# Editing a nanobody against a bacterial multi-ubiquitin domain protein

The target was a bacterial multi-ubiquitin domain-containing protein, possibly a single domain of it.

Target sequence: MEQQQRIGTQVEGKFFTIFVDGKEFHLEQSTITGGEIMDLAGISRDVGLIQILEDGTQVQVQPDEVVELQPGRRFKKAPRFVRG

The binder was a nanobody, with this starting sequence: DVQLVESGGGLVQAGGSLGLSCAASGTISERGTMGWYRQAPGKQREMVATSLPSGIRVYADSAKGRFTISRDNAKNTVYLQMNSLKPEDTAVYYCNYGESISDPSTYDYWGQGTQVTVSS

Folding the sequences together gives this model.
Amino acid sequence: MEQQQRIGTQVEGKFFTIFVDGKEFHLEQSTITGGEIMDLAGISRDVGLIQILEDGTQVQVQPDEVVELQPGRRFKKAPRFVRG
Amino acid sequence: DVQLVESGGGLVQAGGSLGLSCAASGTISERGTMGWYRQAPGKQREMVATSLPSGIRVYADSAKGRFTISRDNAKNTVYLQMNSLKPEDTAVYYCNYGESISDPSTYDYWGQGTQVTVSS
Repeated sequence: MEQQQRIGTQVEGKFFTIFVDGKEFHLEQSTITGGEIMDLAGISRDVGLIQILEDGTQVQVQPDEVVELQPGRRFKKAPRFVRG
Repeated sequence: DVQLVESGGGLVQAGGSLGLSCAASGTISERGTMGWYRQAPGKQREMVATSLPSGIRVYADSAKGRFTISRDNAKNTVYLQMNSLKPEDTAVYYCNYGESISDPSTYDYWGQGTQVTVSS
């Protein structure tokens, strides 16, 4: 039953699904940097990125930080604060 | 300055396939982001597939498993192979090039678009 997945591709696709501000992205790689996530989602790098862990804990992700992907990793743009 | 020219659009029956290409001219980097977006009448432009500078390929849920982005750096060309096309894929498809999409000092470049129409 080799159909659909192989038509128009050279390789069977394997995707890691992530969510950024609730938007769904499917990546063919197992790693991505925080900056690349922000670029992908249209988040300015000076805003920053938050990962939401499985227990709901929120942690900051630096632009140069490499994130190891697992299905369903969730991210959001950081809240804005007044800057001095 | 960068110019992007899309080609390959047209009319196709549902279930069919279509290949798009986008040739870039001017000074571009292999480390720039190239991608495909689409806009149907009355809807916002949406990402379809993106090739990041790192080589990561990213797809929207609607394209996953049906569309494939690829890139030929020798020709400064990005491709979108579209299979199992549906009427809801009907849209103008735009090529995009950017060196840093989040950097406000950097300009994004867009092609003029190519129409894809999928009839039932």

The site ran from the target's strand at E24–L27, through E28, Q29 and I32, to a helix bearing E36, D39 and L40 and the loop beyond. It mixed acidic side chains with hydrophobic ones such as F25 and L40. The nanobody engaged it mainly through CDR2, with help from the framework and CDR3. Numbering is sequential along each chain and follows no antibody scheme.

All structures and changes in binding described here were predicted, not measured.

## 1. S54K

The starting design served as the current lead, and its S54, in CDR2, hydrogen-bonded to target E36. S54K was predicted to reduce affinity sharply. The variant could not be placed reliably on the target. Lysine complements glutamate in charge, but was probably too long to reproduce serine's close hydrogen bond.

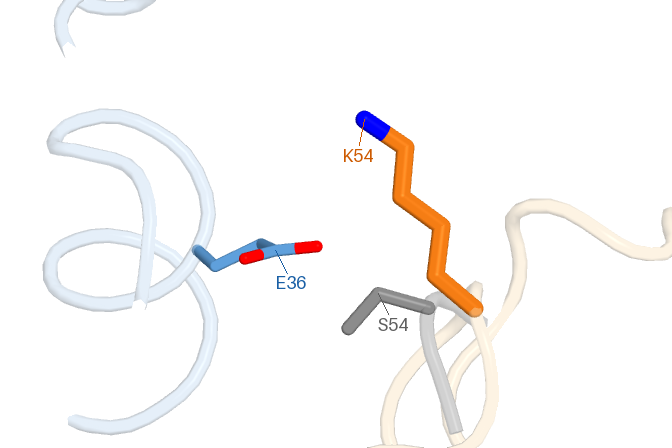
S54K beside target E36, with the old side chain gray, the new one orange and target residues blue. Dashes in these pictures mark polar contacts in a single prediction; the discussion ignores those that don't recur across predictions.

## 2. G55L

G55, next along CDR2, only grazed target Q29. The G55L variant's modelled grip was looser than the current lead's. No dependable binding geometry emerged; the loop may have needed glycine's backbone freedom, or lacked room for leucine.

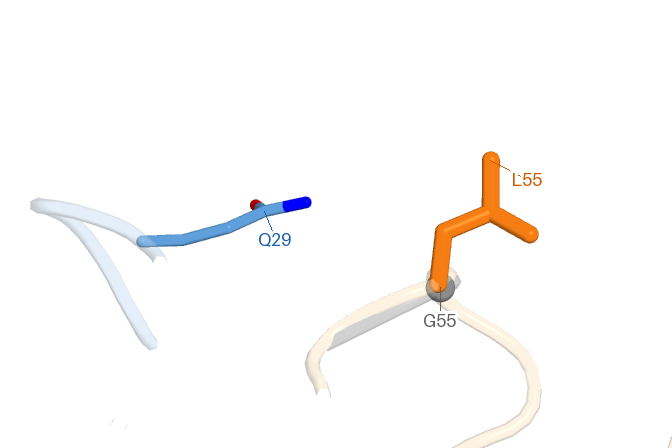
G55L with target Q29.

## 3. S54D

This edit put a carboxylate in place of the serine hydroxyl that bonded to target E36. Given S54D, the variant was expected to fall far short of the current lead in binding. Its placement was uncertain. With both charges now unfavorable here, losing the small hydrogen-bond donor seemed the common cause, perhaps compounded by repulsion between acids.

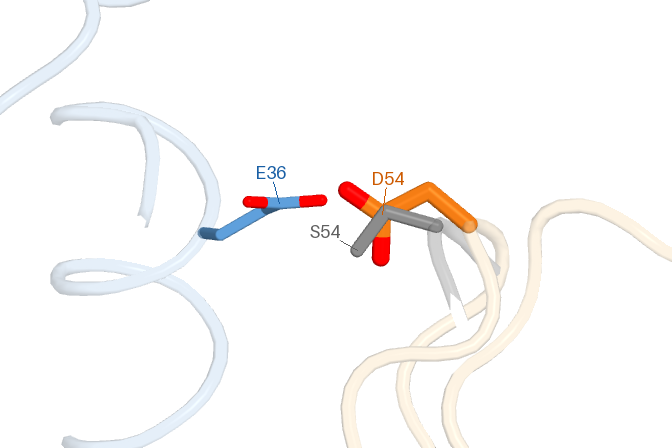
S54D with target E36.

## 4. L52N

L52 of CDR2 rested against target E36. Set against the current lead, L52N was computed to bind much more weakly. The complex had no well-defined arrangement. Asparagine is close to leucine in shape but polar, suggesting that the position needed nonpolar packing even beside an acid.

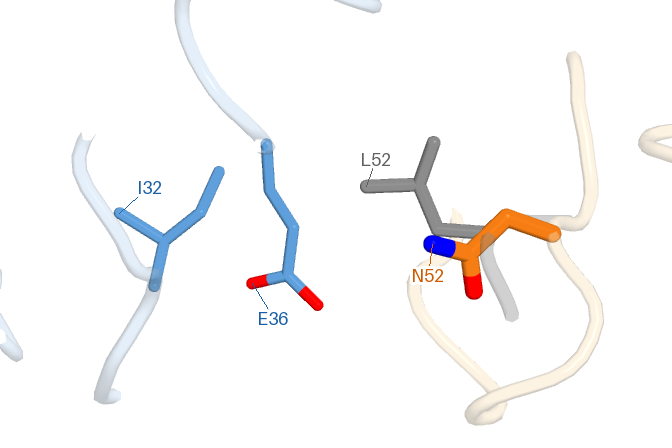
L52N with target I32 and E36.

## 5. I56M

I56 of CDR2 nestled among target L27, Q29 and I32. With I56M, predicted binding deteriorated relative to the current lead. Methionine touched the same residues, so the contacts did not explain the loss. Its more flexible chain may have been costlier to hold in place.

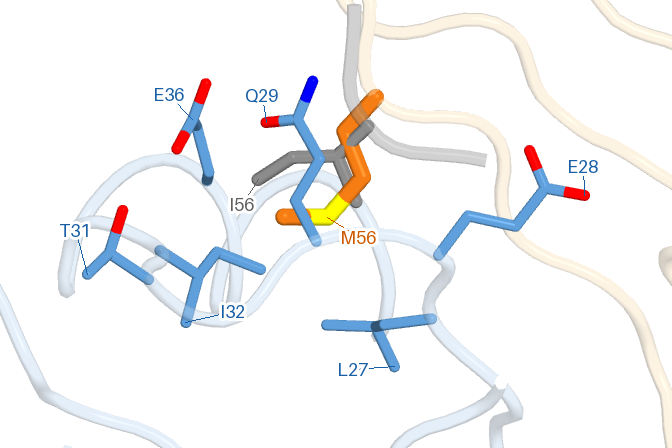
I56M with target L27, E28, Q29, T31, I32 and E36.

## 6. Y59H

Y59 of CDR2 lay against target F15 and E28, and its backbone hydrogen-bonded to that of target H26. In the Y59H variant, predicted recognition was far poorer than in the current lead. No trustworthy pose resulted. Histidine could make the same backbone bond, so the likelier loss was packing by the larger ring.

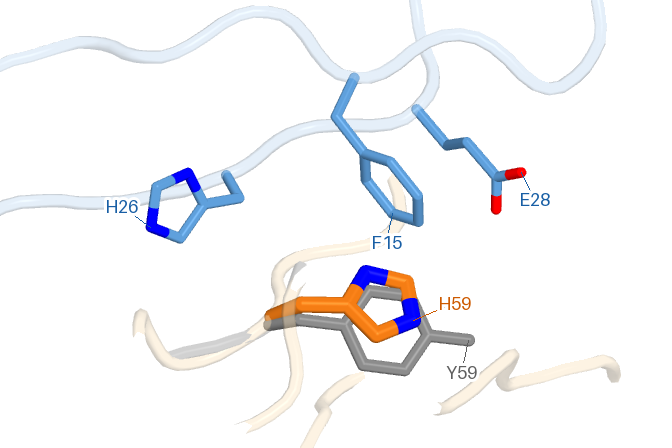
Y59H with target F15, H26 and E28.

## 7. I101L

In CDR3, I101 leaned on target D39. I101L, compared with the current lead, was predicted to preserve affinity, and was not carried forward. Leucine kept that contact and also reached target G42 and I43, but this extra coverage apparently contributed little.

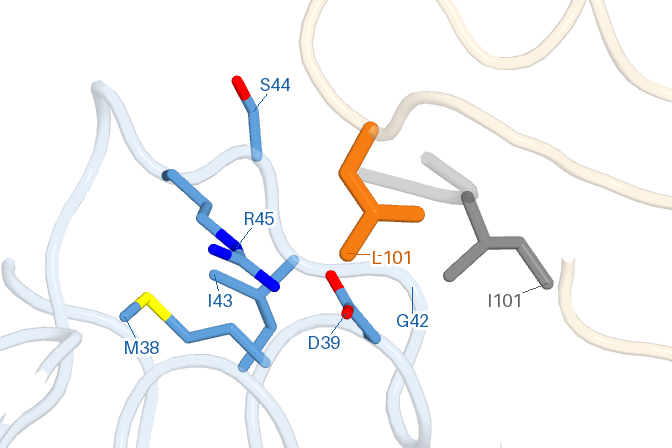
I101L with target M38, D39 and G42–R45, the old binder laid onto the new pose.

## 8. S102V

S102 of CDR3 just brushed target S44. The S102V variant's computed grip was about as tight as before, so serine stayed. Valine lay against target R45, a contact perhaps too exposed to repay the added hydrophobic surface.

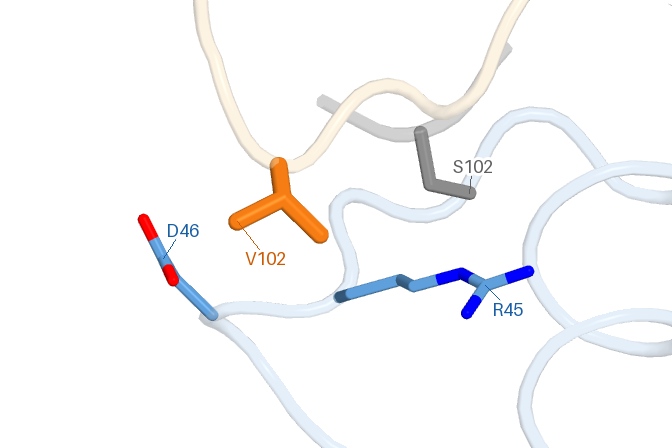
S102V with target R45 and D46.

## 9. I56V

This edit removed one carbon from the isoleucine that touched target L27, Q29 and I32. Given I56V, the variant was expected to roughly equal the current lead in binding, and it was not adopted. Valine retained target L27 and Q29 but lost I32. Taken with methionine, this suggested that a compact, beta-branched shape mattered more than reach.

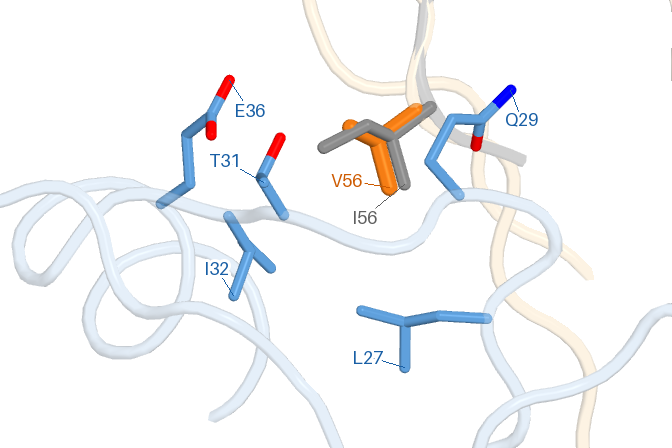
I56V with target L27, Q29, T31, I32 and E36.

## 10. I56P

Proline next replaced the same isoleucine beside target L27, Q29 and I32. Versus the current lead, I56P came out weaker in predicted binding. Its contacts could not be assigned with confidence. Proline restricts the backbone and lacks an amide hydrogen, either of which might have disturbed CDR2.

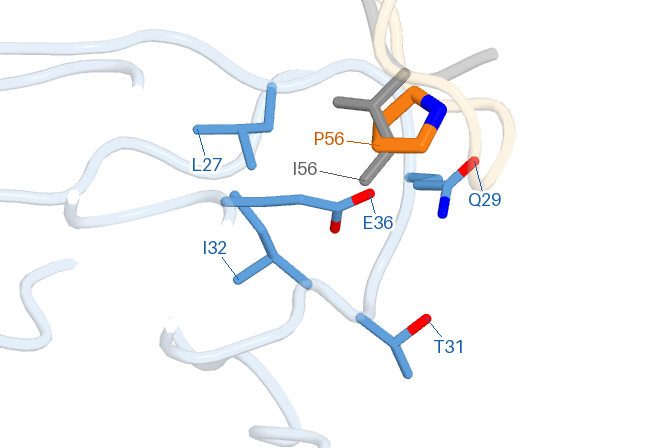
I56P with target L27, Q29, T31, I32 and E36.

## 11. R57Q

R57 of CDR2 held target E28 through a salt bridge, packing and a bond between backbones. With R57Q, modelled binding deteriorated relative to the current lead. Only the backbone hydrogen bond survived, implying that arginine's long, positive side chain had contributed in its own right.

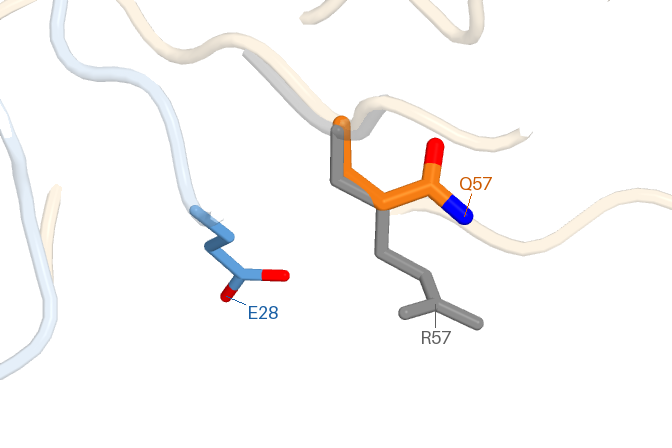
R57Q with target E28.

## 12. V58A

V58 of CDR2 sat on the hydrophobic patch of target F25, L27 and L40. In the V58A variant, predicted recognition improved, and it became the current lead. Alanine touched only target L40, and binder I56 lost its contact with target L27. These losses did not explain the gain; possibly valine had crowded the interface and a methyl group let CDR2 settle with less strain.

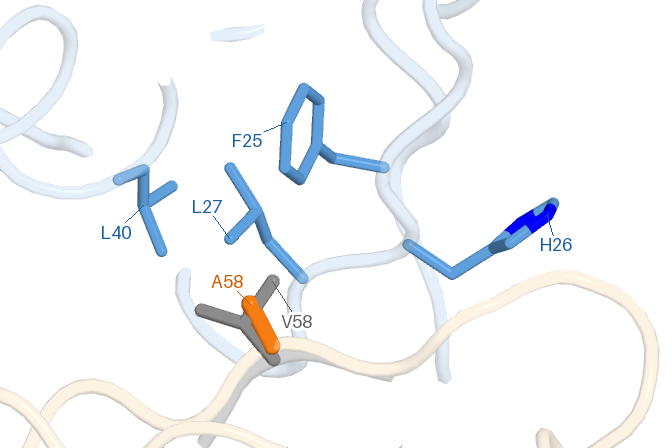
V58A with target F25, H26, L27 and L40.

## 13. L52I

In the lead carrying V58A, L52 contacted target E36 and L40. L52I was predicted to enhance affinity, and was carried forward. Isoleucine kept both partners and added target D39. Binder S54 gained packing against target E36, and binder A58 against target F25. Meanwhile binder T50 and I101 lost their packing on target L40 and S44, respectively, and binder D61 lost its hydrogen bond to target H26. Unlike asparagine, isoleucine stayed nonpolar, and its branching probably fitted the helix better than leucine's.

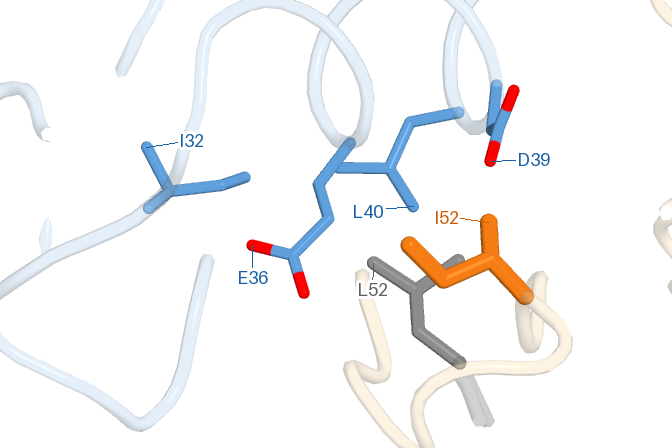
L52I with target I32, E36, D39 and L40.

## 14. R31D

R31 of CDR1 lay near the like charge of target R45. The R31D variant's predicted grip was essentially no tighter or looser than the current lead's, and the edit was dropped. Aspartate found no stable partner on the target. The original repulsion had probably been mild, and reversing the charge produced no lasting salt bridge.

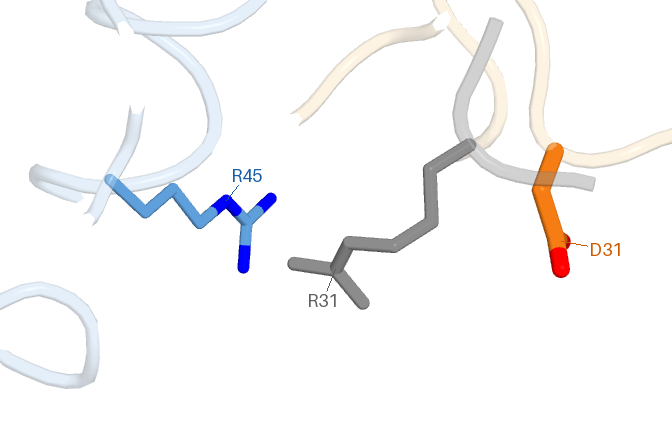
R31D with target R45.

## 15. T50L

T50 of CDR2 now scarcely reached target L40. Given T50L, the variant was expected to surpass the current lead in binding, and it took over that role. Leucine packed against target F25 and L40, while binder P53 met target D39 and binder D61 regained its hydrogen bond to target H26. The longer, nonpolar side chain likely buried more of the hydrophobic patch.

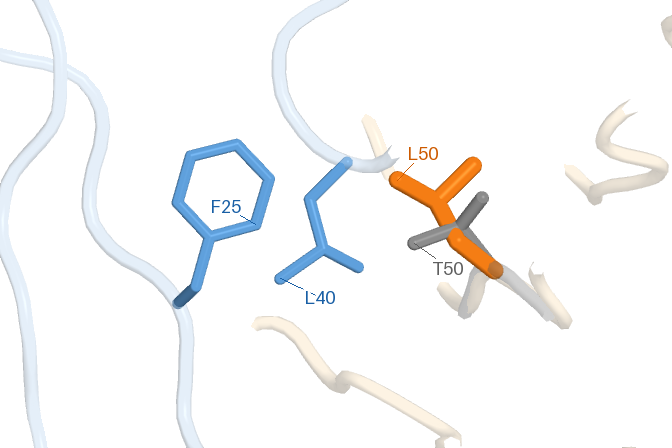
T50L with target F25 and L40.

## 16. S54Y

Binder S54 by now both packed against and hydrogen-bonded to target E36. In the S54Y variant, computed recognition was far poorer than in the current lead. No convincing complex formed in the prediction. Tyrosine carries its hydroxyl beyond a bulky ring, so, like lysine and aspartate, it presumably could not supply a donor at serine's short distance.

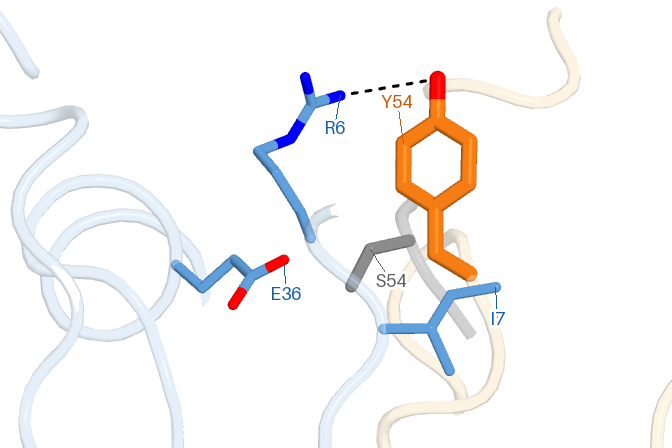
S54Y with target R6, I7 and E36.

## 17. P104G

P104 of CDR3 made only glancing contact with target S44. With P104G, predicted binding persisted about unchanged, and the current lead stood. Glycine skimmed target S44, V47 and R80; binder S100 gained packing on target S44, while binder P53 lost target D39. These shifts may have cancelled, or simply mattered little.

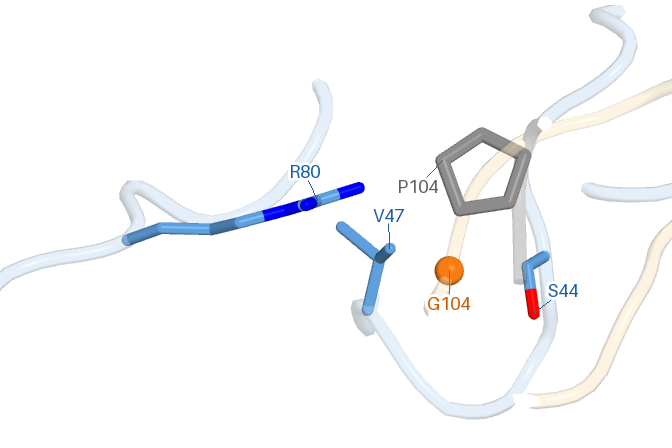
P104G with target S44, V47 and R80, the old binder laid onto the new pose.

## The final design

The best design was T50L+L52I+V58A, with a confidently modelled interface and predicted binding far better than that of the starting nanobody.

Final sequence: DVQLVESGGGLVQAGGSLGLSCAASGTISERGTMGWYRQAPGKQREMVALSIPSGIRAYADSAKGRFTISRDNAKNTVYLQMNSLKPEDTAVYYCNYGESISDPSTYDYWGQGTQVTVSS

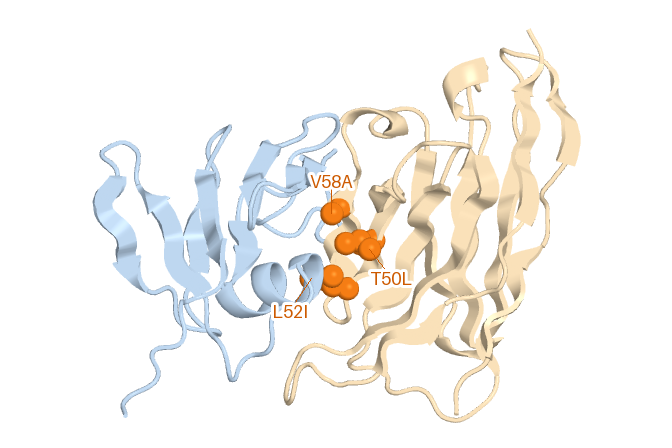
The whole final complex, with the target pale blue, the binder pale orange and the side chains changed by T50L+L52I+V58A as orange spheres.

## What this target wants from a binder

The predictions favored a closely fitted CDR2 spanning the target's strand and helix. Over target F25 and L40, they preferred leucine at binder position 50 and a small alanine at 58, so where the hydrophobic bulk sat seemed to matter. Binder position 52 did best with isoleucine against the helix, and 56 with beta-branched isoleucine or valine.

Around that packing, they favored keeping binder S54 as a short donor to target E36, binder R57 for its salt bridge to target E28, and binder Y59 for its ring against target F15 and E28.

The edits to avoid, by these predictions, were charge or bulk at binder position 54, a polar residue at 52, leucine for glycine at 55, methionine or proline at 56, glutamine at 57 and histidine at 59. The edits tried in CDR1 and CDR3, near the target's G42–R45 loop, were tolerated but brought no clear predicted gain.